# Reshaping a nanobody against a MerR family regulator

The binder covers a mostly helical surface of a MerR HTH family regulatory protein from Flavobacteriaceae, along with a strand near the start of the chain. This surface mixes hydrophobic side chains with acidic and basic ones.

Target sequence: METKYRISIHDFCKNYQVDEVFVSHFIEAKIIQIKKEGGRNLITEHHFLKLEKMVRLHQDLGINLEGLEAISHLLNRVENMNEELQYLRNRLQLYE

Starting binder, a nanobody of 118 residues: EVQLVESGGGLVQAGGSLRLSCAASGSTFRSSYMRWYRQAPGKQRELVASILSIGATDYVDSVKGRFTISRDNAENTLYLQMNSLKPEDTAVYYCWDYRTGLFDGSYWGQGTQVTVSS

Backbone model:
Amino acid sequence: METKYRISIHDFCKNYQVDEVFVSHFIEAKIIQIKKEGGRNLITEHHFLKLEKMVRLHQDLGINLEGLEAISHLLNRVENMNEELQYLRNRLQLYE
Amino acid sequence: EVQLVESGGGLVQAGGSLRLSCAASGSTFRSSYMRWYRQAPGKQRELVASILSIGATDYVDSVKGRFTISRDNAENTLYLQMNSLKPEDTAVYYCWDYRTGLFDGSYWGQGTQVTVSS
């Protein structure tokens, strides 16, 4: 999977009608990583989808920023566990 | 529940054009990410083009400059404008839709046949 920093935070915020301060909370918590290029703050497709989920949870379900931060860390933990589980399953299939 | 229906395929001469459509129905959740894939006989399904909800696009090199992906969020419809078609573009074209929220989900259409004759 290619990790290109090509999606503008400005365009994201404009499209979802959120303040860039909202996004900064996730950057400060190291949930989202940015790259500054040509005066623009850019994110990857992976981080765009994560931010979109957070915005939808906030706007549609009313989950506050502290809740979103906790959810993001838990989802990251689940993702890592799923990757390890898949790795172990693949290793077992090689022996059977 | 999301259902995706492709249309606009058919038989066309090399150098011609087709416009594919994919209509999404059944769900109130907004699409995050949509793609067109294609599968030629005896080959694996391959990515053709993708578009994010914010309009950012990407293309496989073999179709750049010839194909244009677009979406109409109000009509819940994905498009693929295919120009300068080649026999190598012959395949079944599939719409793919990814949605994120409390639970993530992806959905496939049934496919539409595109045949490019020499």

Numbering runs sequentially along each chain, not by an antibody scheme. All structures and outcomes here are model predictions, untested by experiment. Each trial modifies the baseline, meaning the best design so far, and is compared with it.

## Trial 1: G101D and D104G

In the binder's CDR3, Gly101 hydrogen-bonds through its backbone to target Lys53, and Asp104 forms a salt bridge with the same lysine. With both replaced, the model finds binding less likely, so the baseline stays. The variant has no reliable pose, and moving the carboxylate to position 101 apparently does not make up for what is lost.

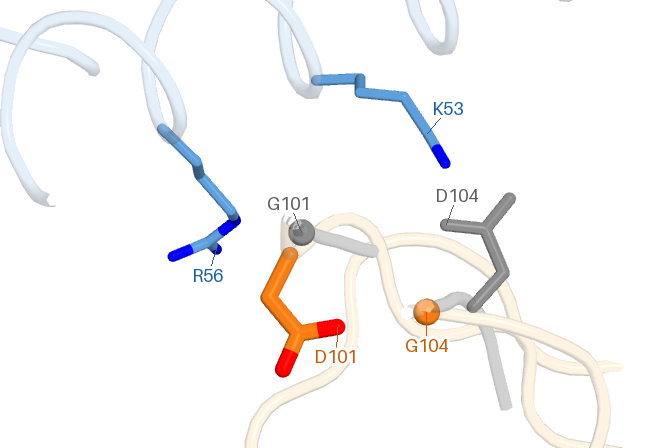
G101D and D104G near target Lys53 and Arg56, with old side chains in gray, new ones in orange and target residues in blue. Each close-up shows one of several predicted models, with close polar atoms joined by dashes; the text follows the consensus of the predictions, so the two can differ.

## Trial 2: L52F, Y98P and L102E

Binder Leu52, in CDR2, rests against target Ile7 and Phe48. In CDR3, Tyr98 lies on target Leu49 and Leu102 grazes Leu57. This variant is less likely to bind, by the model, and is dropped. It cannot be placed confidently; proline may distort the loop, but the substitutions cannot be judged separately.

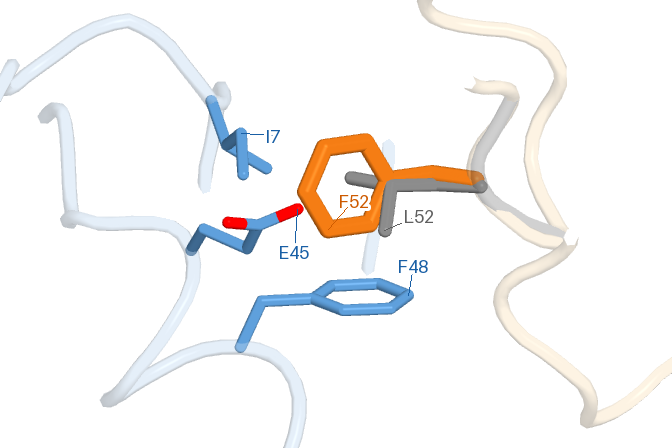
L52F laid onto the earlier design's pose, with target Ile7, Glu45 and Phe48.

## Trial 3: L52R, S53N and G101Y

Leu52 changes again, along with Gly101 and binder Ser53, which hydrogen-bonds to target Tyr16 and Glu52. Predicted binding becomes less likely, and the baseline holds. No dependable pose emerges. A charge at a hydrophobic contact or a ring in place of glycine could each be responsible.

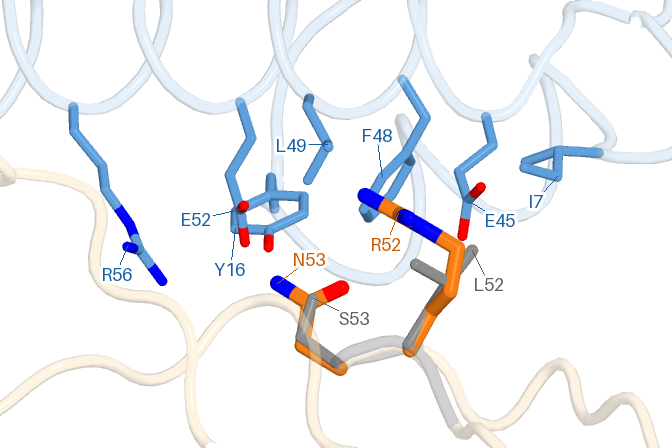
L52R and S53N laid onto the earlier design's pose, with target Ile7, Tyr16, Phe48 and Glu52.

## Trial 4: T100N and G101K

Binder Thr100 sits against target Glu52 and Lys53, hydrogen-bonding to Lys53 and, by a backbone bond, to Arg56. Replacing it together with Gly101 makes binding less likely in the model, and neither change is kept. The pose is uncertain, perhaps because the new lysine is repelled by this basic part of the target.

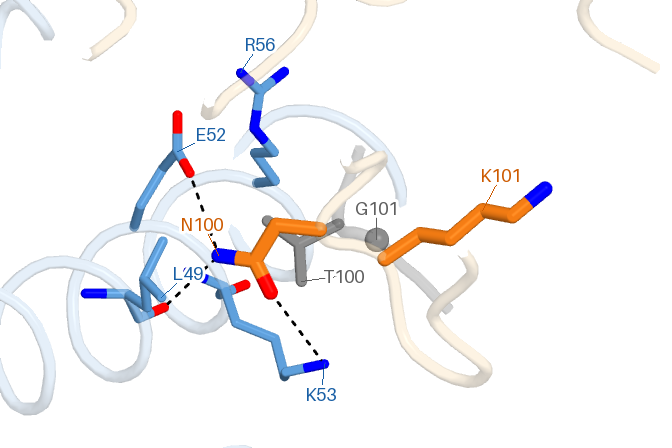
T100N and G101K near target Glu52, Lys53 and Arg56.

## Trial 5: Y98F and L102N

Binder Tyr98, on target Leu49, loses its hydroxyl, while Leu102, brushing Leu57, becomes polar. The model rates the pair less likely to bind, and it is set aside. There is no firm pose, and the old contacts do not show which change matters.

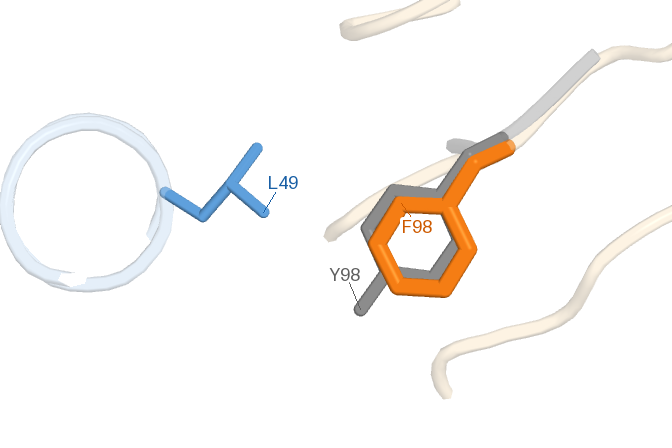
Y98F beside target Leu49.

## Trial 6: D104E

Binder Asp104, the salt-bridge partner of target Lys53, gains one methylene. By the model, this variant is less likely to bind, so aspartate stays. No trustworthy pose is found despite the unchanged charge, which suggests that side-chain length matters here.

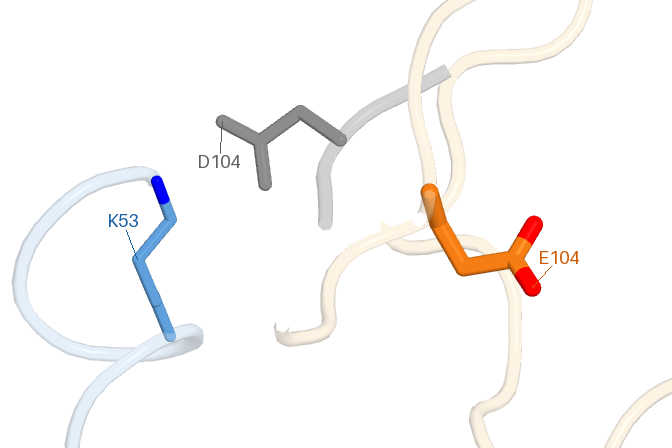
D104E beside target Lys53.

## Trial 7: F29Y, Y33F and D58H

In the binder's CDR1, Phe29 has no steady target contact, while Tyr33 lies against target Glu45 and Leu49 and hydrogen-bonds to Glu45. Asp58, in CDR2, only skims target Arg6. The variant is far more likely to bind, by the model, and becomes the baseline.

Tyr29 still has no steady partner. Phe33 gives up the hydrogen bond but adds contact with target Tyr5, and His58 settles against Thr3 and Tyr5. Elsewhere, binder Arg35 gains a salt bridge to Glu45 and Ile54 reaches Phe12, while Leu52 leaves Ile7 and Thr100 loses its hydrogen bond to Lys53. Better coverage of Tyr5 and the new ion pair plausibly explain the gain, though no single substitution can be credited.

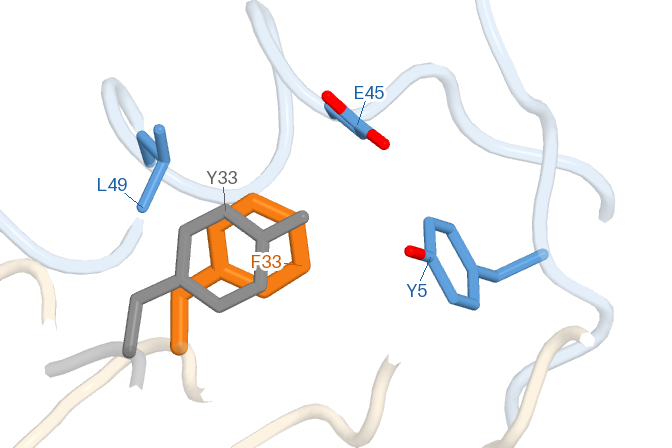
Y33F with target Tyr5, Glu45 and Leu49.

## Trial 8: R35Y

Binder Arg35, in CDR1, now pairs with target Glu45. Tyrosine in its place makes the design far less likely to bind, according to the model, and arginine is retained. The variant lacks a credible pose, probably because a neutral ring cannot supply the salt bridge.

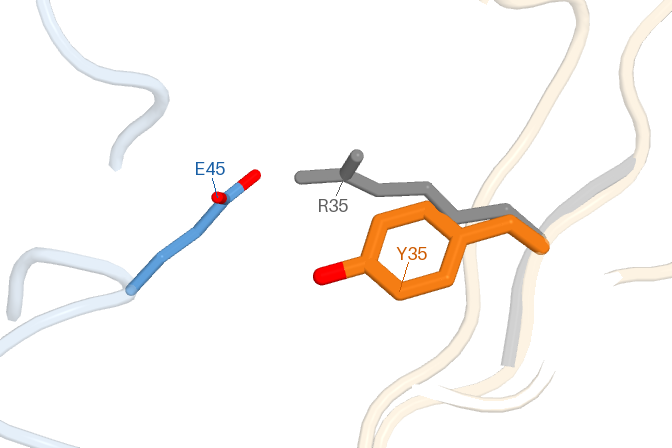
R35Y laid onto the earlier design's pose, beside target Glu45.

## Trial 9: F33Q and S53N

Binder Phe33 touches target Tyr5, Glu45 and Leu49, and Ser53 hydrogen-bonds to Tyr16 and Glu52. The model finds the variant more likely to bind, and both substitutions carry forward.

Gln33 stays against Glu45 and hydrogen-bonds to it and to Tyr5, but leaves Leu49. Asn53 keeps only the bond to Tyr16. A slimmer residue may fit better at 33, though either change could supply the gain. Asn53 is tolerated here, which points to its companions as the likelier problem in trial 3.

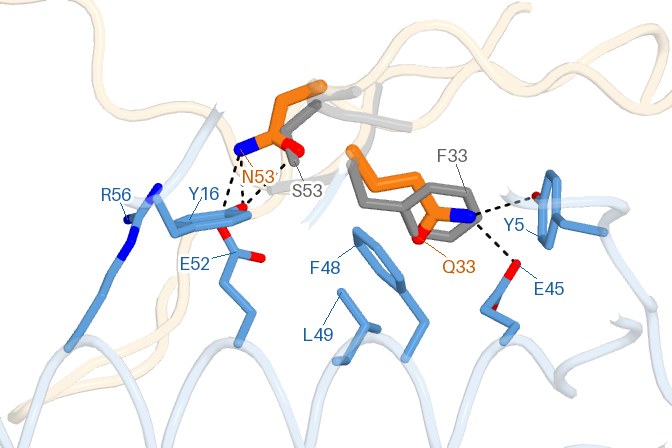
F33Q and S53N with target Tyr5, Tyr16, Glu45, Leu49 and Glu52.

## Trial 10: D104W

Binder Asp104 still forms its salt bridge with target Lys53. With tryptophan there, binding is predicted to be far less likely, and the baseline is unchanged. The model cannot settle on a pose. Taken with D104E, this suggests that the site needs a short acidic side chain.

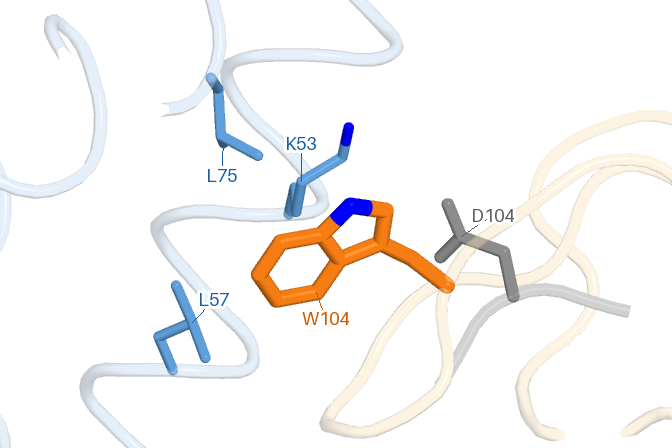
D104W with target Lys53, Leu57 and Leu75.

## Trial 11: I54K and Y98F

Binder Ile54, in CDR2, nestles against target Ile7, Asn15 and Phe48, and Tyr98 lies on Leu49. The model judges this variant far less likely to bind, and it is discarded. No clear pose results. Burying lysine in a largely hydrophobic patch is a plausible cause, but Y98F also appears in trial 5 and may contribute.

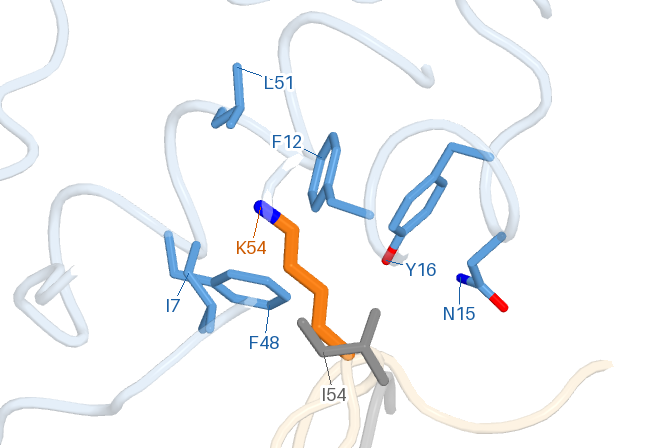
I54K laid onto the earlier design's pose, with target Ile7, Phe12, Asn15 and Phe48.

## Trial 12: R30E

In this baseline, binder Arg30 of CDR1 makes a backbone hydrogen bond to target Arg56. Reversing its charge leaves the design far less likely to bind, by the model, so Arg30 remains. The pose is unresolved, and a backbone contact does not explain why. Arg30 pairs with target Asp60 in the starting design, so repulsion from that acid is one possibility.

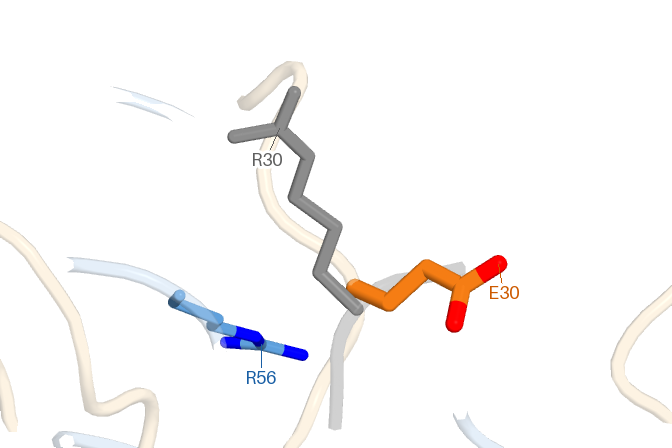
R30E beside target Arg56.

## Trial 13: S32N, L52R and T100I

Binder Ser32, in CDR1, hydrogen-bonds to target Glu52, and Leu52 now leans on Tyr5 and Phe48. Thr100 contacts Glu52, Lys53 and Arg56, with its hydrogen bond to Lys53 restored. Binding is far less likely in the model, and all three substitutions are dropped. Without a reliable pose, the loss of threonine's hydroxyl, crowding at 32 and a charge at 52 all remain possible causes.

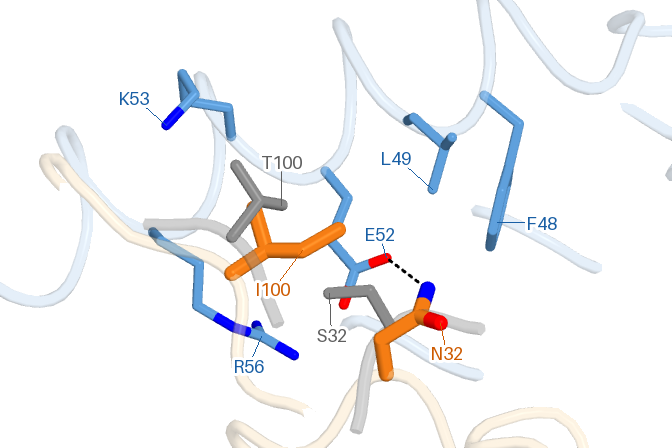
T100I and S32N with target Glu52, Lys53 and Arg56.

## Trial 14: Q33L

Binder Gln33 lies against target Glu45 and hydrogen-bonds to both Glu45 and Tyr5. The leucine variant is more likely to bind, by the model, and becomes the baseline.

Leu33 gives up those hydrogen bonds, stays against Glu45 and regains Leu49. Because this substitution stands alone, it suggests that a compact hydrophobic fit is worth more here than polar bonding, which must compete with water.

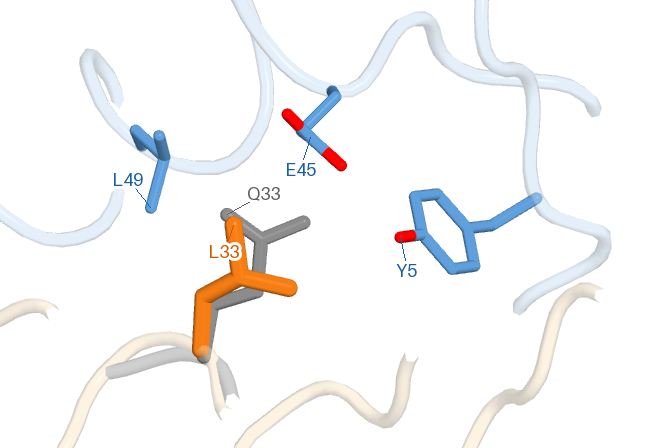
Q33L with target Tyr5, Glu45 and Leu49.

## Trial 15: L33Y and H58E

Binder Leu33, against target Glu45 and Leu49, reverts to tyrosine, and His58, against Thr3 and Tyr5, becomes acidic. The model considers the result far less likely to bind, and the baseline stands. No convincing pose is found. The pair roughly undoes two changes from trial 7, which supports a role for at least one of these positions.

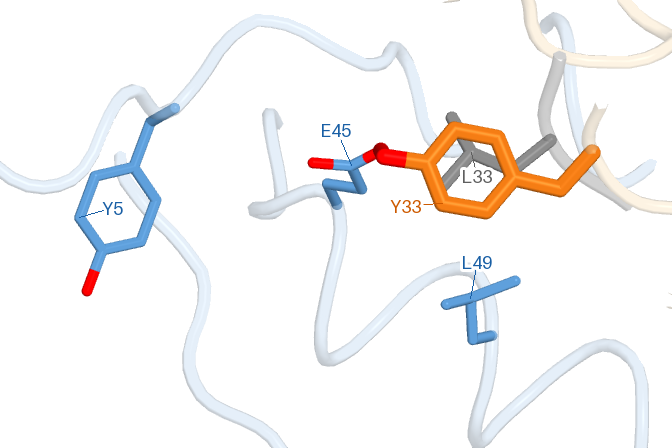
L33Y with target Tyr5, Glu45 and Leu49.

## Trial 16: S50F and L102M

Binder Ser50, in CDR2, makes slight contact with target Tyr5, and Leu102 now rests on Leu61. This variant is predicted to be far less likely to bind and is not kept. Its placement is uncertain. Phenylalanine may crowd Tyr5, although methionine could also be at fault.

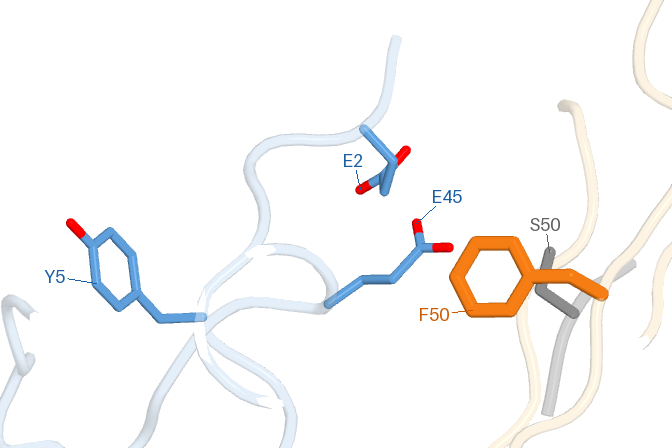
S50F laid out with target Glu2, Tyr5 and Glu45.

## The final design

The best design comes from trial 14 and differs from the start by F29Y, Y33L, S53N and D58H. It has a confidently predicted interface and, by the model, is far more likely to bind than the starting nanobody.

Final sequence: EVQLVESGGGLVQAGGSLRLSCAASGSTYRSSLMRWYRQAPGKQRELVASILNIGATHYVDSVKGRFTISRDNAENTLYLQMNSLKPEDTAVYYCWDYRTGLFDGSYWGQGTQVTVSS

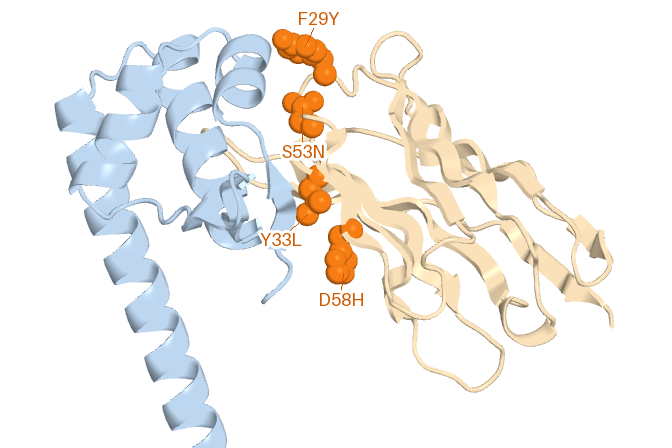
The whole final complex, with the target in pale blue, the binder in pale orange and side chains that differ from the start as orange spheres.

## What this target wants from a binder

The predictions favor a hydrophobic center bordered by well-placed charges. The clearest evidence comes from single substitutions: leucine is preferred to glutamine at binder position 33, against target Glu45 and Leu49. Arg35 faces target Glu45, the short acid Asp104 faces Lys53, and Arg30 pairs with Asp60 in the final model.

Other preferences rest on contacts and combined substitutions, so they are less certain. Binder Leu52 and Ile54 cover the patch around target Phe48, His58 lies on Thr3 and Tyr5, Tyr98 on Leu49, and Leu102 on Leu61. Small polar side chains provide hydrogen bonds, from binder Ser32 to target Glu52, Asn53 to Tyr16 and Thr100 to Lys53, while Gly101 bonds to Lys53 through its backbone.

The predictions argue against reversing the charge at 30, removing it at 35, or lengthening or enlarging residue 104. More tentatively, they disfavor charges at 52 and 54, bulk at 50, and any of the tested replacements within the CDR3 stretch from 98 to 102.